Mutational analysis of a minibinder against translation initiation factor IF-3

A phenylalanine on a helix, flanked by charged side chains and lying near an accessible strand, distinguished the modelled site on translation initiation factor IF-3 from the Bacteroidota/Chlorobiota group. All structures and effects described here were computed predictions, unverified by experiment.

Target sequence: MARRRRSKPQPRRREPQTPINDQIQAHTVRVIADGEGQVGVLPLAQAIEIAQNRGMDLVEISPNADPPVAKIMDFGKYRYEQQKKLKEQRKKQAKQGELKEIRFRPRTDDHDYDFKTKHAREFLEEGHKVKAWVQFRGRDIIYKDQGLDILERFTEDLADISKMDQAPTMEGRRMTMMLAPEKKKAGGSKPAPSSDED

Starting binder, 83 residues: GILDYLKDPKFARDALEFLIKLLKKNGGKMDAEEIKYNLIPFFYDHGHNVVLTDEEVADIMYEFEDYFLVVKSGDDIYVIFAQ

Co-folded model of the target and the binder:
Amino acid sequence: MARRRRSKPQPRRREPQTPINDQIQAHTVRVIADGEGQVGVLPLAQAIEIAQNRGMDLVEISPNADPPVAKIMDFGKYRYEQQKKLKEQRKKQAKQGELKEIRFRPRTDDHDYDFKTKHAREFLEEGHKVKAWVQFRGRDIIYKDQGLDILERFTEDLADISKMDQAPTMEGRRMTMMLAPEKKKAGGSKPAPSSDED
Amino acid sequence: GILDYLKDPKFARDALEFLIKLLKKNGGKMDAEEIKYNLIPFFYDHGHNVVLTDEEVADIMYEFEDYFLVVKSGDDIYVIFAQ
């Protein structure tokens, strides 16, 4: 069995092998294009021909769909933009954390609140700043106090790992705040947070 | 606008079920661009040929924010399944 034998492999984990044109294994694909939405569900050969007639490539962007979704686009340009984006992400991770933005409703239930706060904690632990905001729509502005209560609760629940960069402030129809990660200051050799601080 | 389609309760329910299955199948986290390329066919199969931006995807996901967390990070938008 000599097929699939690697003679000199160097797997590229950060560069997924996106099938294009003849590399696509599906017999039928859903074809989309910028500015057109869905062009059609077509046999692979016909889809490749349409892309080639436009001077572009057929790229399998959603292989798990049924049928797989392929997009007509300039794949070389797409790869260049993706590599540039990855370089920028690596610079941000190597230098300083990013700003993560999370939205709350004026009347957020406990389940939704806990879910969002859990992820905000993870972002802060990873060194990211968190911008939290409450959007008021129409008459929701009457719930301004409830929006403030949510953001104050959020601040208190994350106080062990953060500092407030921006207090809750109305900016148009949006109440916005910001937390930055903060290491606990050691006053002694073994600081022990109490159960009430969590 | 794109959110007008979600005023139909049956379409909105079908969209939510589709998006939940989509996110679960992809490990519970997807970029808005990836979601876009799956939503365009979904809309088409329901009689709507649409063009979507990443921001419009975020707007759709915000309509279902009990199920999804939308995270904006610079120019990137991604979505995390809440359940």
């Amino acid at each position: 069995m000599a097929r699939r034998r690697r003679s000199k492999p160097q797997p590229r984990r950060r560069e997924p092998q996106t099938p294009i044109n003849d590399q696509i294994q599906a017999h039928t694909v859903r074809v989309i294009a910028d500015g057109e939405g869905q062009v059609g569900v077509l046999p692979l050969a016909q889809a490749i021909e349409i892309a080639q007639n436009r001077g572009m490539d057929l790229v399998e962007i959603s292989p798990n769909a049924d049928p797989p979704v392929a997009k007509i686009m300039d794949f070389g340009k797409y790869r260049y933009e993706q590599q540039k984006k990855l370089k920028e992400q690596r610079k941000k991770q190597a230098k300083q954390g990013e700003l993560k933005e999370i939205r709350f409703r004026p009347r957020t239930d406990d389940h939704d609140y806990d879910f969002k706060t859990k992820h905000a904690r993870e972002f802060l632990e990873e060194g990211h700043k968190v911008k939290a905001w409450v959007q008021f729509r129409g008459r929701d502005i009457i719930y301004k106090d409830q929006g403030l209560d949510i953001l104050e609760r959020f601040t208190e629940d994350l106080a062990d790992i953060s500092k407030m960069d921006q207090a809750p402030t109305m900016e148009g129809r949006r109440m916005t705040m910001m937390l930055a990660p903060e290491k606990k200051k050691a006053g002694g050799s073994k600081p022990a947070p109490s159960s009430d601080e969590d | 606008g794109i959110l007008d389609y979600l005023k139909d309760p049956k379409f909105a329910r079908d969209a939510l079920e589709f998006l939940i299955k989509l996110l679960k199948k992809n490990g519970g986290k997807m970029d808005a661009e990836e979601i876009k390329y799956n939503l365009i066919p979904f809309f088409y199969d329901h009689g709507h040929n649409v063009v979507l931006t990443d921001e419009e995807v975020a707007d759709i996901m915000y309509e279902f924010e009990d199920y999804f967390l939308v995270v904006k990070s610079g120019d990137d938008i991604y979505v995390i399944f809440a359940q």

That phenylalanine, target F115, met binder L69 and A82. The binder's second strand paired with the target backbone at E101, while its third helix lay against a separate patch around target I32. Each variant was built on the current lead, initially the starting design, and compared with it. Residues belong to the binder unless marked as the target's.

(1) For V50Y with A82W, the predicted change in binding was a decrease. A82, in a loop, had rested on target F115, and tryptophan also reached target H111 and D112. Y50 found no lasting partner, and L69 lost target I102. The added bulk may have disturbed neighbouring packing, although neither mutation was isolated.

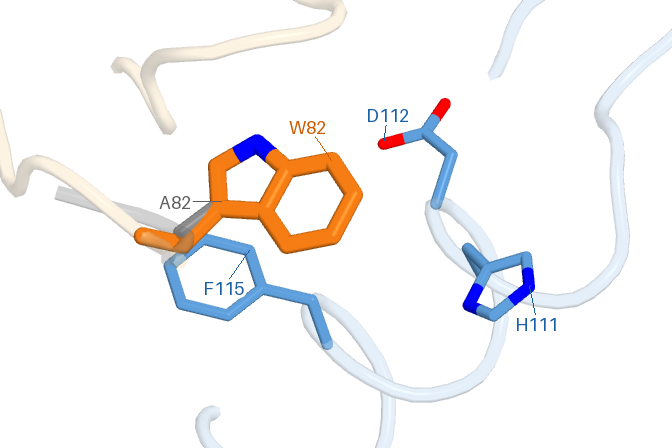
A82W beside target H111, D112 and F115, with the old side chain gray, the new one orange and target residues blue. In every panel, a dashed line is a polar contact in that particular model; the discussion ignores those that don't recur across predictions.

(2) E63L with S73L amounted to a large downgrade in predicted binding. E63, on the fourth helix, had formed a salt bridge with target R137, and S73, on the second strand, had hydrogen-bonded to target E98 and K100. Leucine side chains can do neither, which may explain why the binder could not be placed reliably.

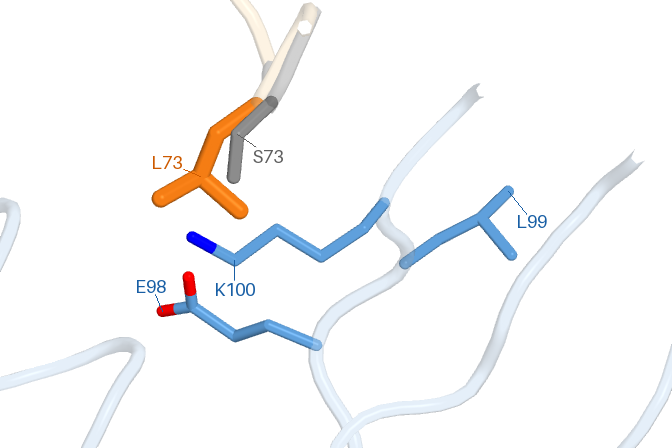
S73L with target E98, L99 and K100.

(3) With P41I and A82K, the modelled interaction was essentially unaffected. On the third helix, I41 extended the proline's contact with target R30 to target I32 and V69. K82 formed a salt bridge with target D112 but approached the like-charged target R105. Contacts lost at N38 and L69 may have offset the gains, and the variant was not kept.

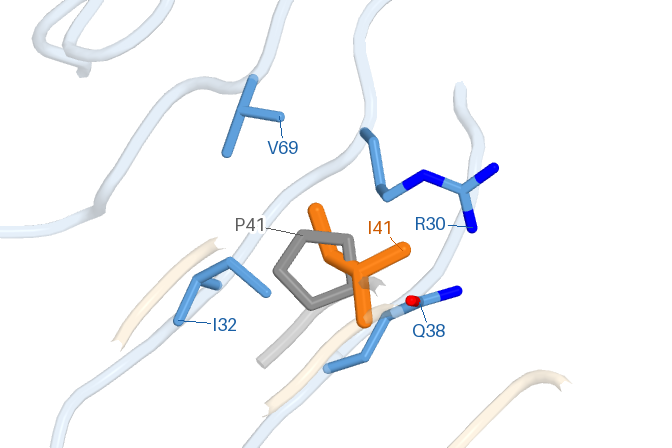
P41I with target R30, I32, Q38 and V69.

(4) E65Y with K72R appeared detrimental to predicted binding. Loop residue E65 had formed salt bridges with target R103, R105 and K116, whereas tyrosine merely lay against target R105 and D112. R72 preserved the contacts with target E101, so losing the acid from this basic cluster was the likelier cause.

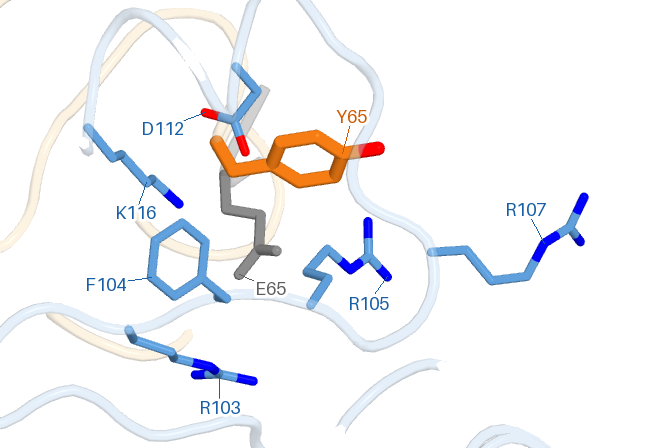
E65Y among target R103, R105, D112 and K116.

(5) For predicted binding, N38G, L52I and F81L were together inconsequential, and were not retained. Glycine removed a hydrogen bond from the third helix to target S62. Position 52 stayed out of steady contact, and position 81 still only grazed target F115. Elsewhere, I80 gained target F115 while E65 lost its bridge to target R105.

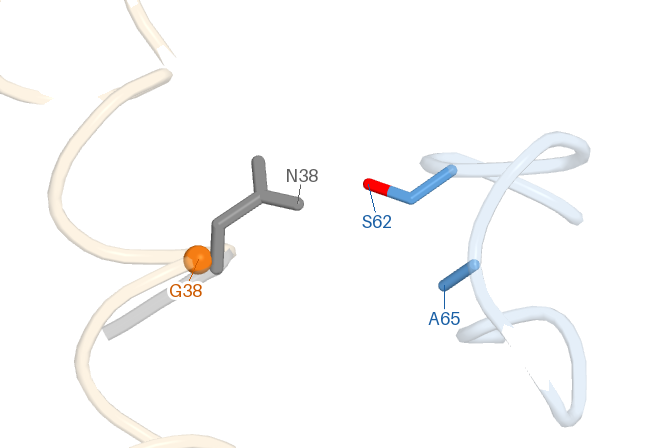
N38G near target S62 and A65.

(6) N38L with K72R received a neutral computed verdict, leaving the current lead unchanged. L38 gave up the hydrogen bond to target S62, and R72 maintained the backbone pairing with target E101. Together with variant 5, this suggested that the bond from N38 mattered little.

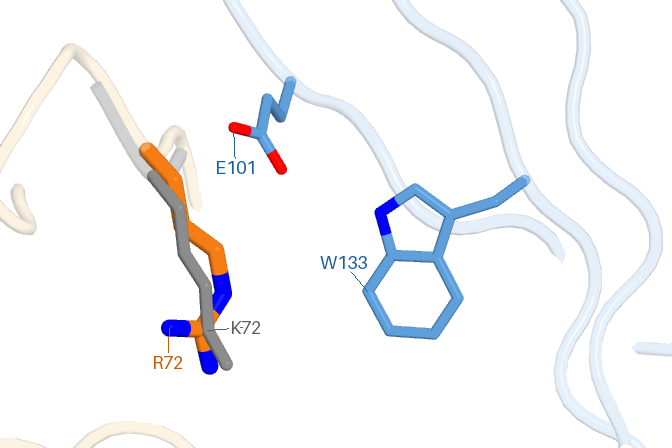
K72R with target E101 and W133.

(7) For Y62R with F81Y, predicted binding decreased. Y62, on the fourth helix, had leaned on target R103. Arginine kept that contact and added a backbone hydrogen bond, but brought like charges together, a plausible penalty. Y81 remained at the margin of target F115.

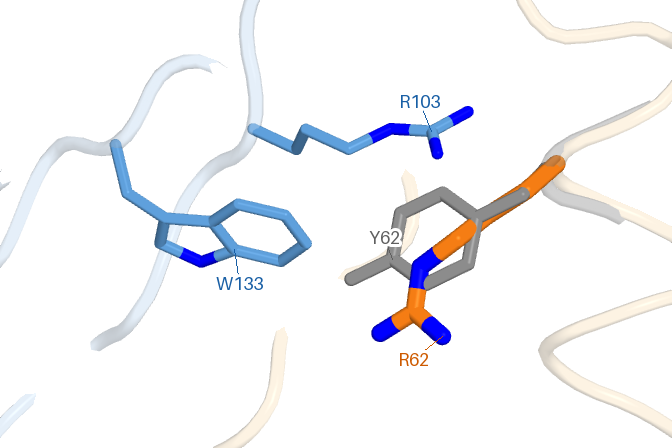
Y62R with target R103 and W133.

(8) K72L with D76N represented a predicted upgrade and became the current lead. L72 retained the backbone pairing and packing with target E101. N76, on the third strand, gave up a salt bridge to target K85 and a hydrogen bond to target Q89. Elsewhere, E63 lost target R137 and I80 settled against target F115. The latter had also occurred in neutral variants, so the contacts did not explain the gain.

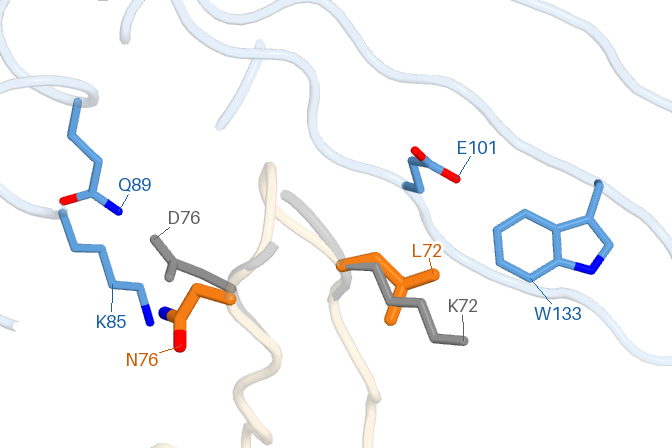
K72L and D76N with target K85, Q89, E101 and W133.

(9) With V70L and Y78D, the modelled interaction suffered. Position 70 remained peripheral. On the third strand, aspartate lost the tyrosine's hydrogen bond to target K100, and I80 came away from target F115. Aspartate is poorly suited to strands and may have loosened this part of the sheet.

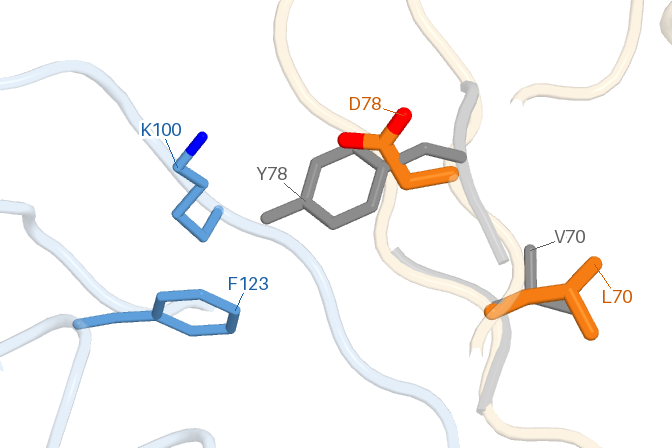
V70L and Y78D with target K100 and F123.

(10) Y37F with V70W appeared severely detrimental to predicted binding, and no dependable complex emerged. Y37, on the third helix, had contacted target I32, I61 and K71, hydrogen-bonding to the lysine. V70 had only brushed the target. Either the missing hydroxyl or a bulky ring on the pairing strand could have been responsible.

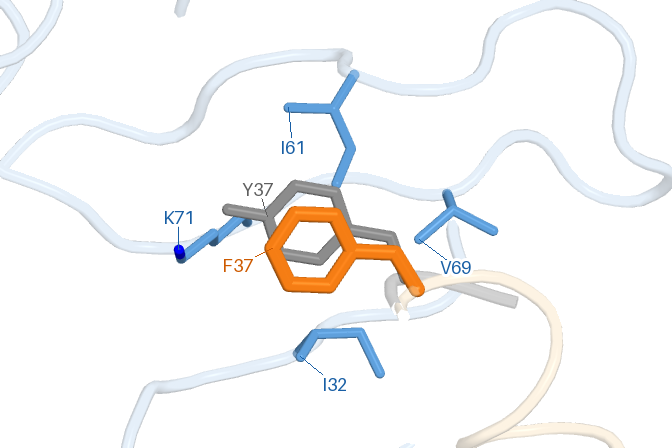
Y37F among target I32, I61, V69 and K71.

(11) For predicted binding, V50L with V71Q was very harmful, leaving the binder's placement uncertain. V50 had scarcely reached target G37, but V71, on the second strand, had sat against target K100 and F123. A polar amide probably suited that aromatic surface poorly, though it was not tested alone.

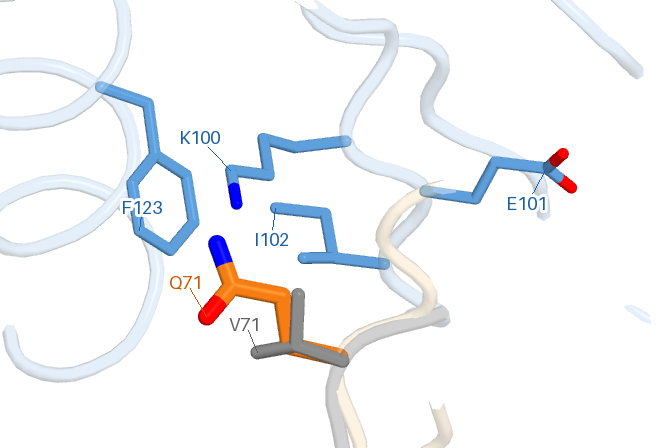
V71Q, laid onto the earlier design's pose, with target K100, E101, I102 and F123.

(12) The computed verdict on V51Q with L69M was a gain, and both were carried forward. Loop residue Q51 stayed against target G35 and added a hydrogen bond to its backbone. M69 occupied the leucine's site among target I102, F115, K116 and H119. The flexible methionine may have fitted better, but the credit could not be divided.

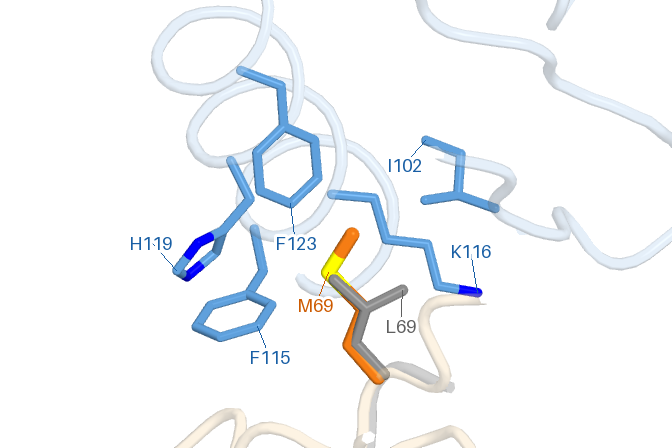
L69M among target I102, F115, K116, H119 and F123.

(13) For E65Y, S73I and Y78E, the predicted change was a large decrease in binding. Y65 made hydrogen bonds to target D112, K116 and the R105 backbone, but forfeited the glutamate's salt bridges. I73 touched target E98 and K100 without the serine's hydrogen bonds, and position 78 lost its faint contact. As in variants 2 and 4, larger uncharged side chains seemed poor substitutes for well-matched polar ones.

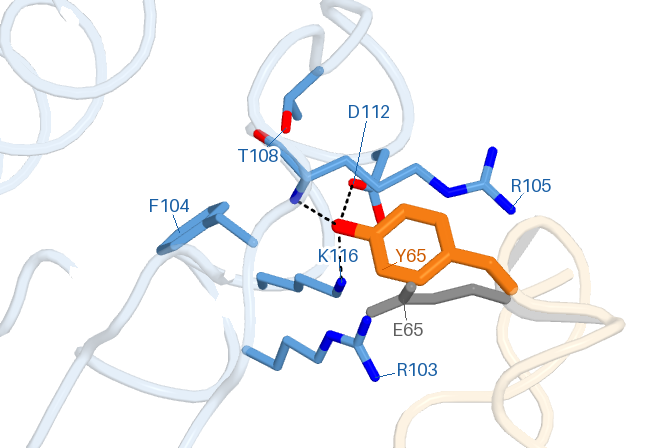
E65Y with target R103, F104, R105, D112 and K116.

(14) D31E, Y44R and A82K together amounted to a predicted upgrade and became the current lead. On the first strand, the longer E31 reached target K87 to form a new salt bridge. R44 lost the tyrosine's contact with target Q38. K82 stayed on target F115 and exchanged a backbone hydrogen bond to target H111 for a salt bridge with target D112. The binder shifted, pairing G74 with the backbone of target L99 and drawing Y37 off target I32 and I61. Because A82K had also featured in neutral variant 3, the gain may have depended on context.

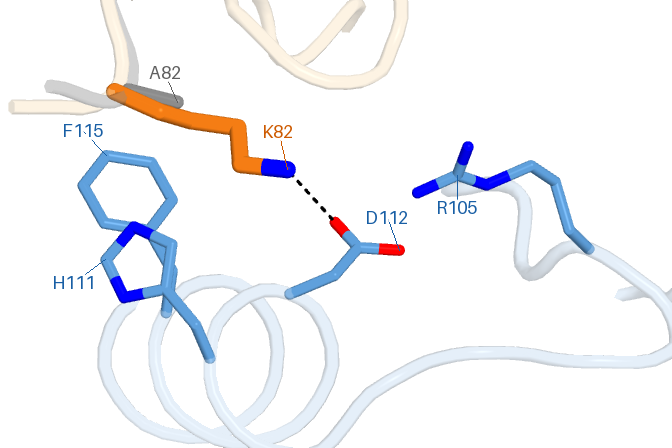
A82K, with the old binder laid onto the new pose, beside target R105, H111, D112 and F115.

(15) With E55H and D75N, the predicted strength of the interaction was about the same, and neither was adopted. The binder shifted again, but these helix and loop positions had no consistent target partner before or after mutation.

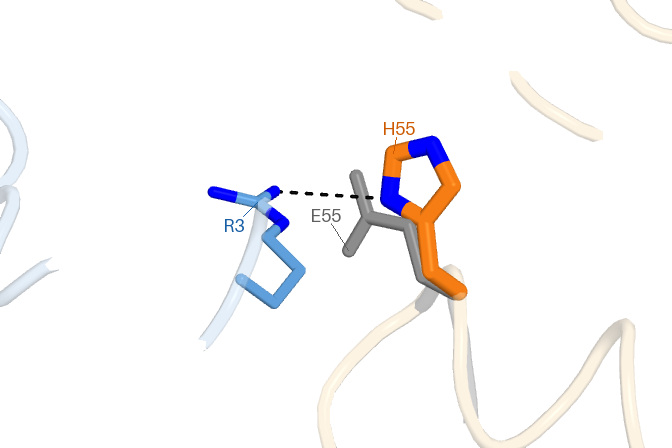
E55H, with the old binder laid onto the new pose, and target R3.

(16) E31Y, Y62E and G74N appeared strongly detrimental to predicted binding. Y31 lost the salt bridge to target K87, while N74 kept the pairing with target L99. E62 gained a bridge to target R103, but the binder moved, E65 lost that same arginine, and D66 lost target R105. The extra acid may have competed with those already in place.

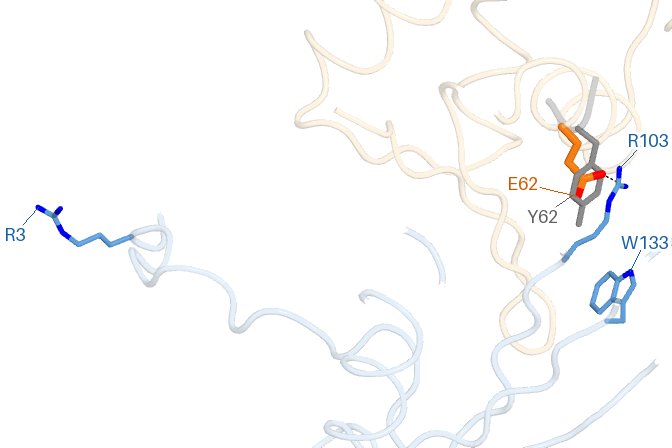
Y62E with target R3, R103 and W133.

Variant 14 was the best design overall, with far better predicted binding than the start. It carried D31E, Y44R, V51Q, L69M, K72L, D76N and A82K.

Final sequence: GILDYLKDPKFARDALEFLIKLLKKNGGKMEAEEIKYNLIPFFRDHGHNVQLTDEEVADIMYEFEDYFMVVLSGDNIYVIFKQ

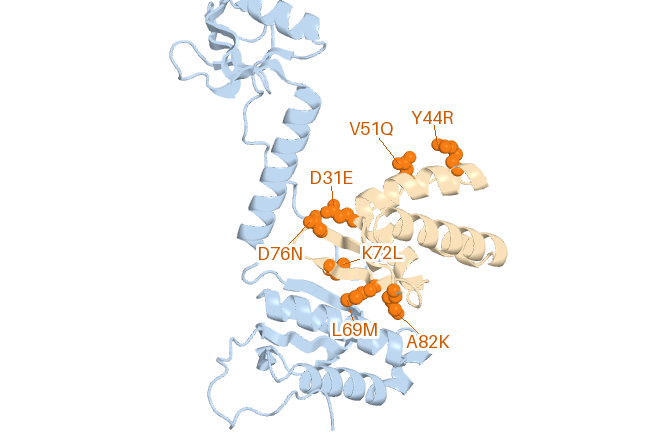
The final complex, with the target pale blue, the binder pale orange and side chains differing from the start as orange spheres.

The predictions favored a binder that paired its backbone with target E101 and L99, through positions 72 and 74, and covered the adjoining helix with nonpolar side chains. In the confidently modelled final interface, M69 sat among target I102, F115, K116 and H119, V71 met target F123, and I80 lay on target F115 and H119.

Around that core, they favored complementary polar groups: acids at 63, 65 and 66 for target R137, R103, K116 and R105, and a small hydrogen-bonding residue at 73 for target E98 and K100. E31 facing target K87 and K82 facing target D112 fitted the same pattern. Although mutations were only tested in combination, the predictions argued against removing the acid at 65, placing a hydrophobic residue at 73 or a polar one at 71, enlarging V70, and replacing Y62 or Y78 with charged residues.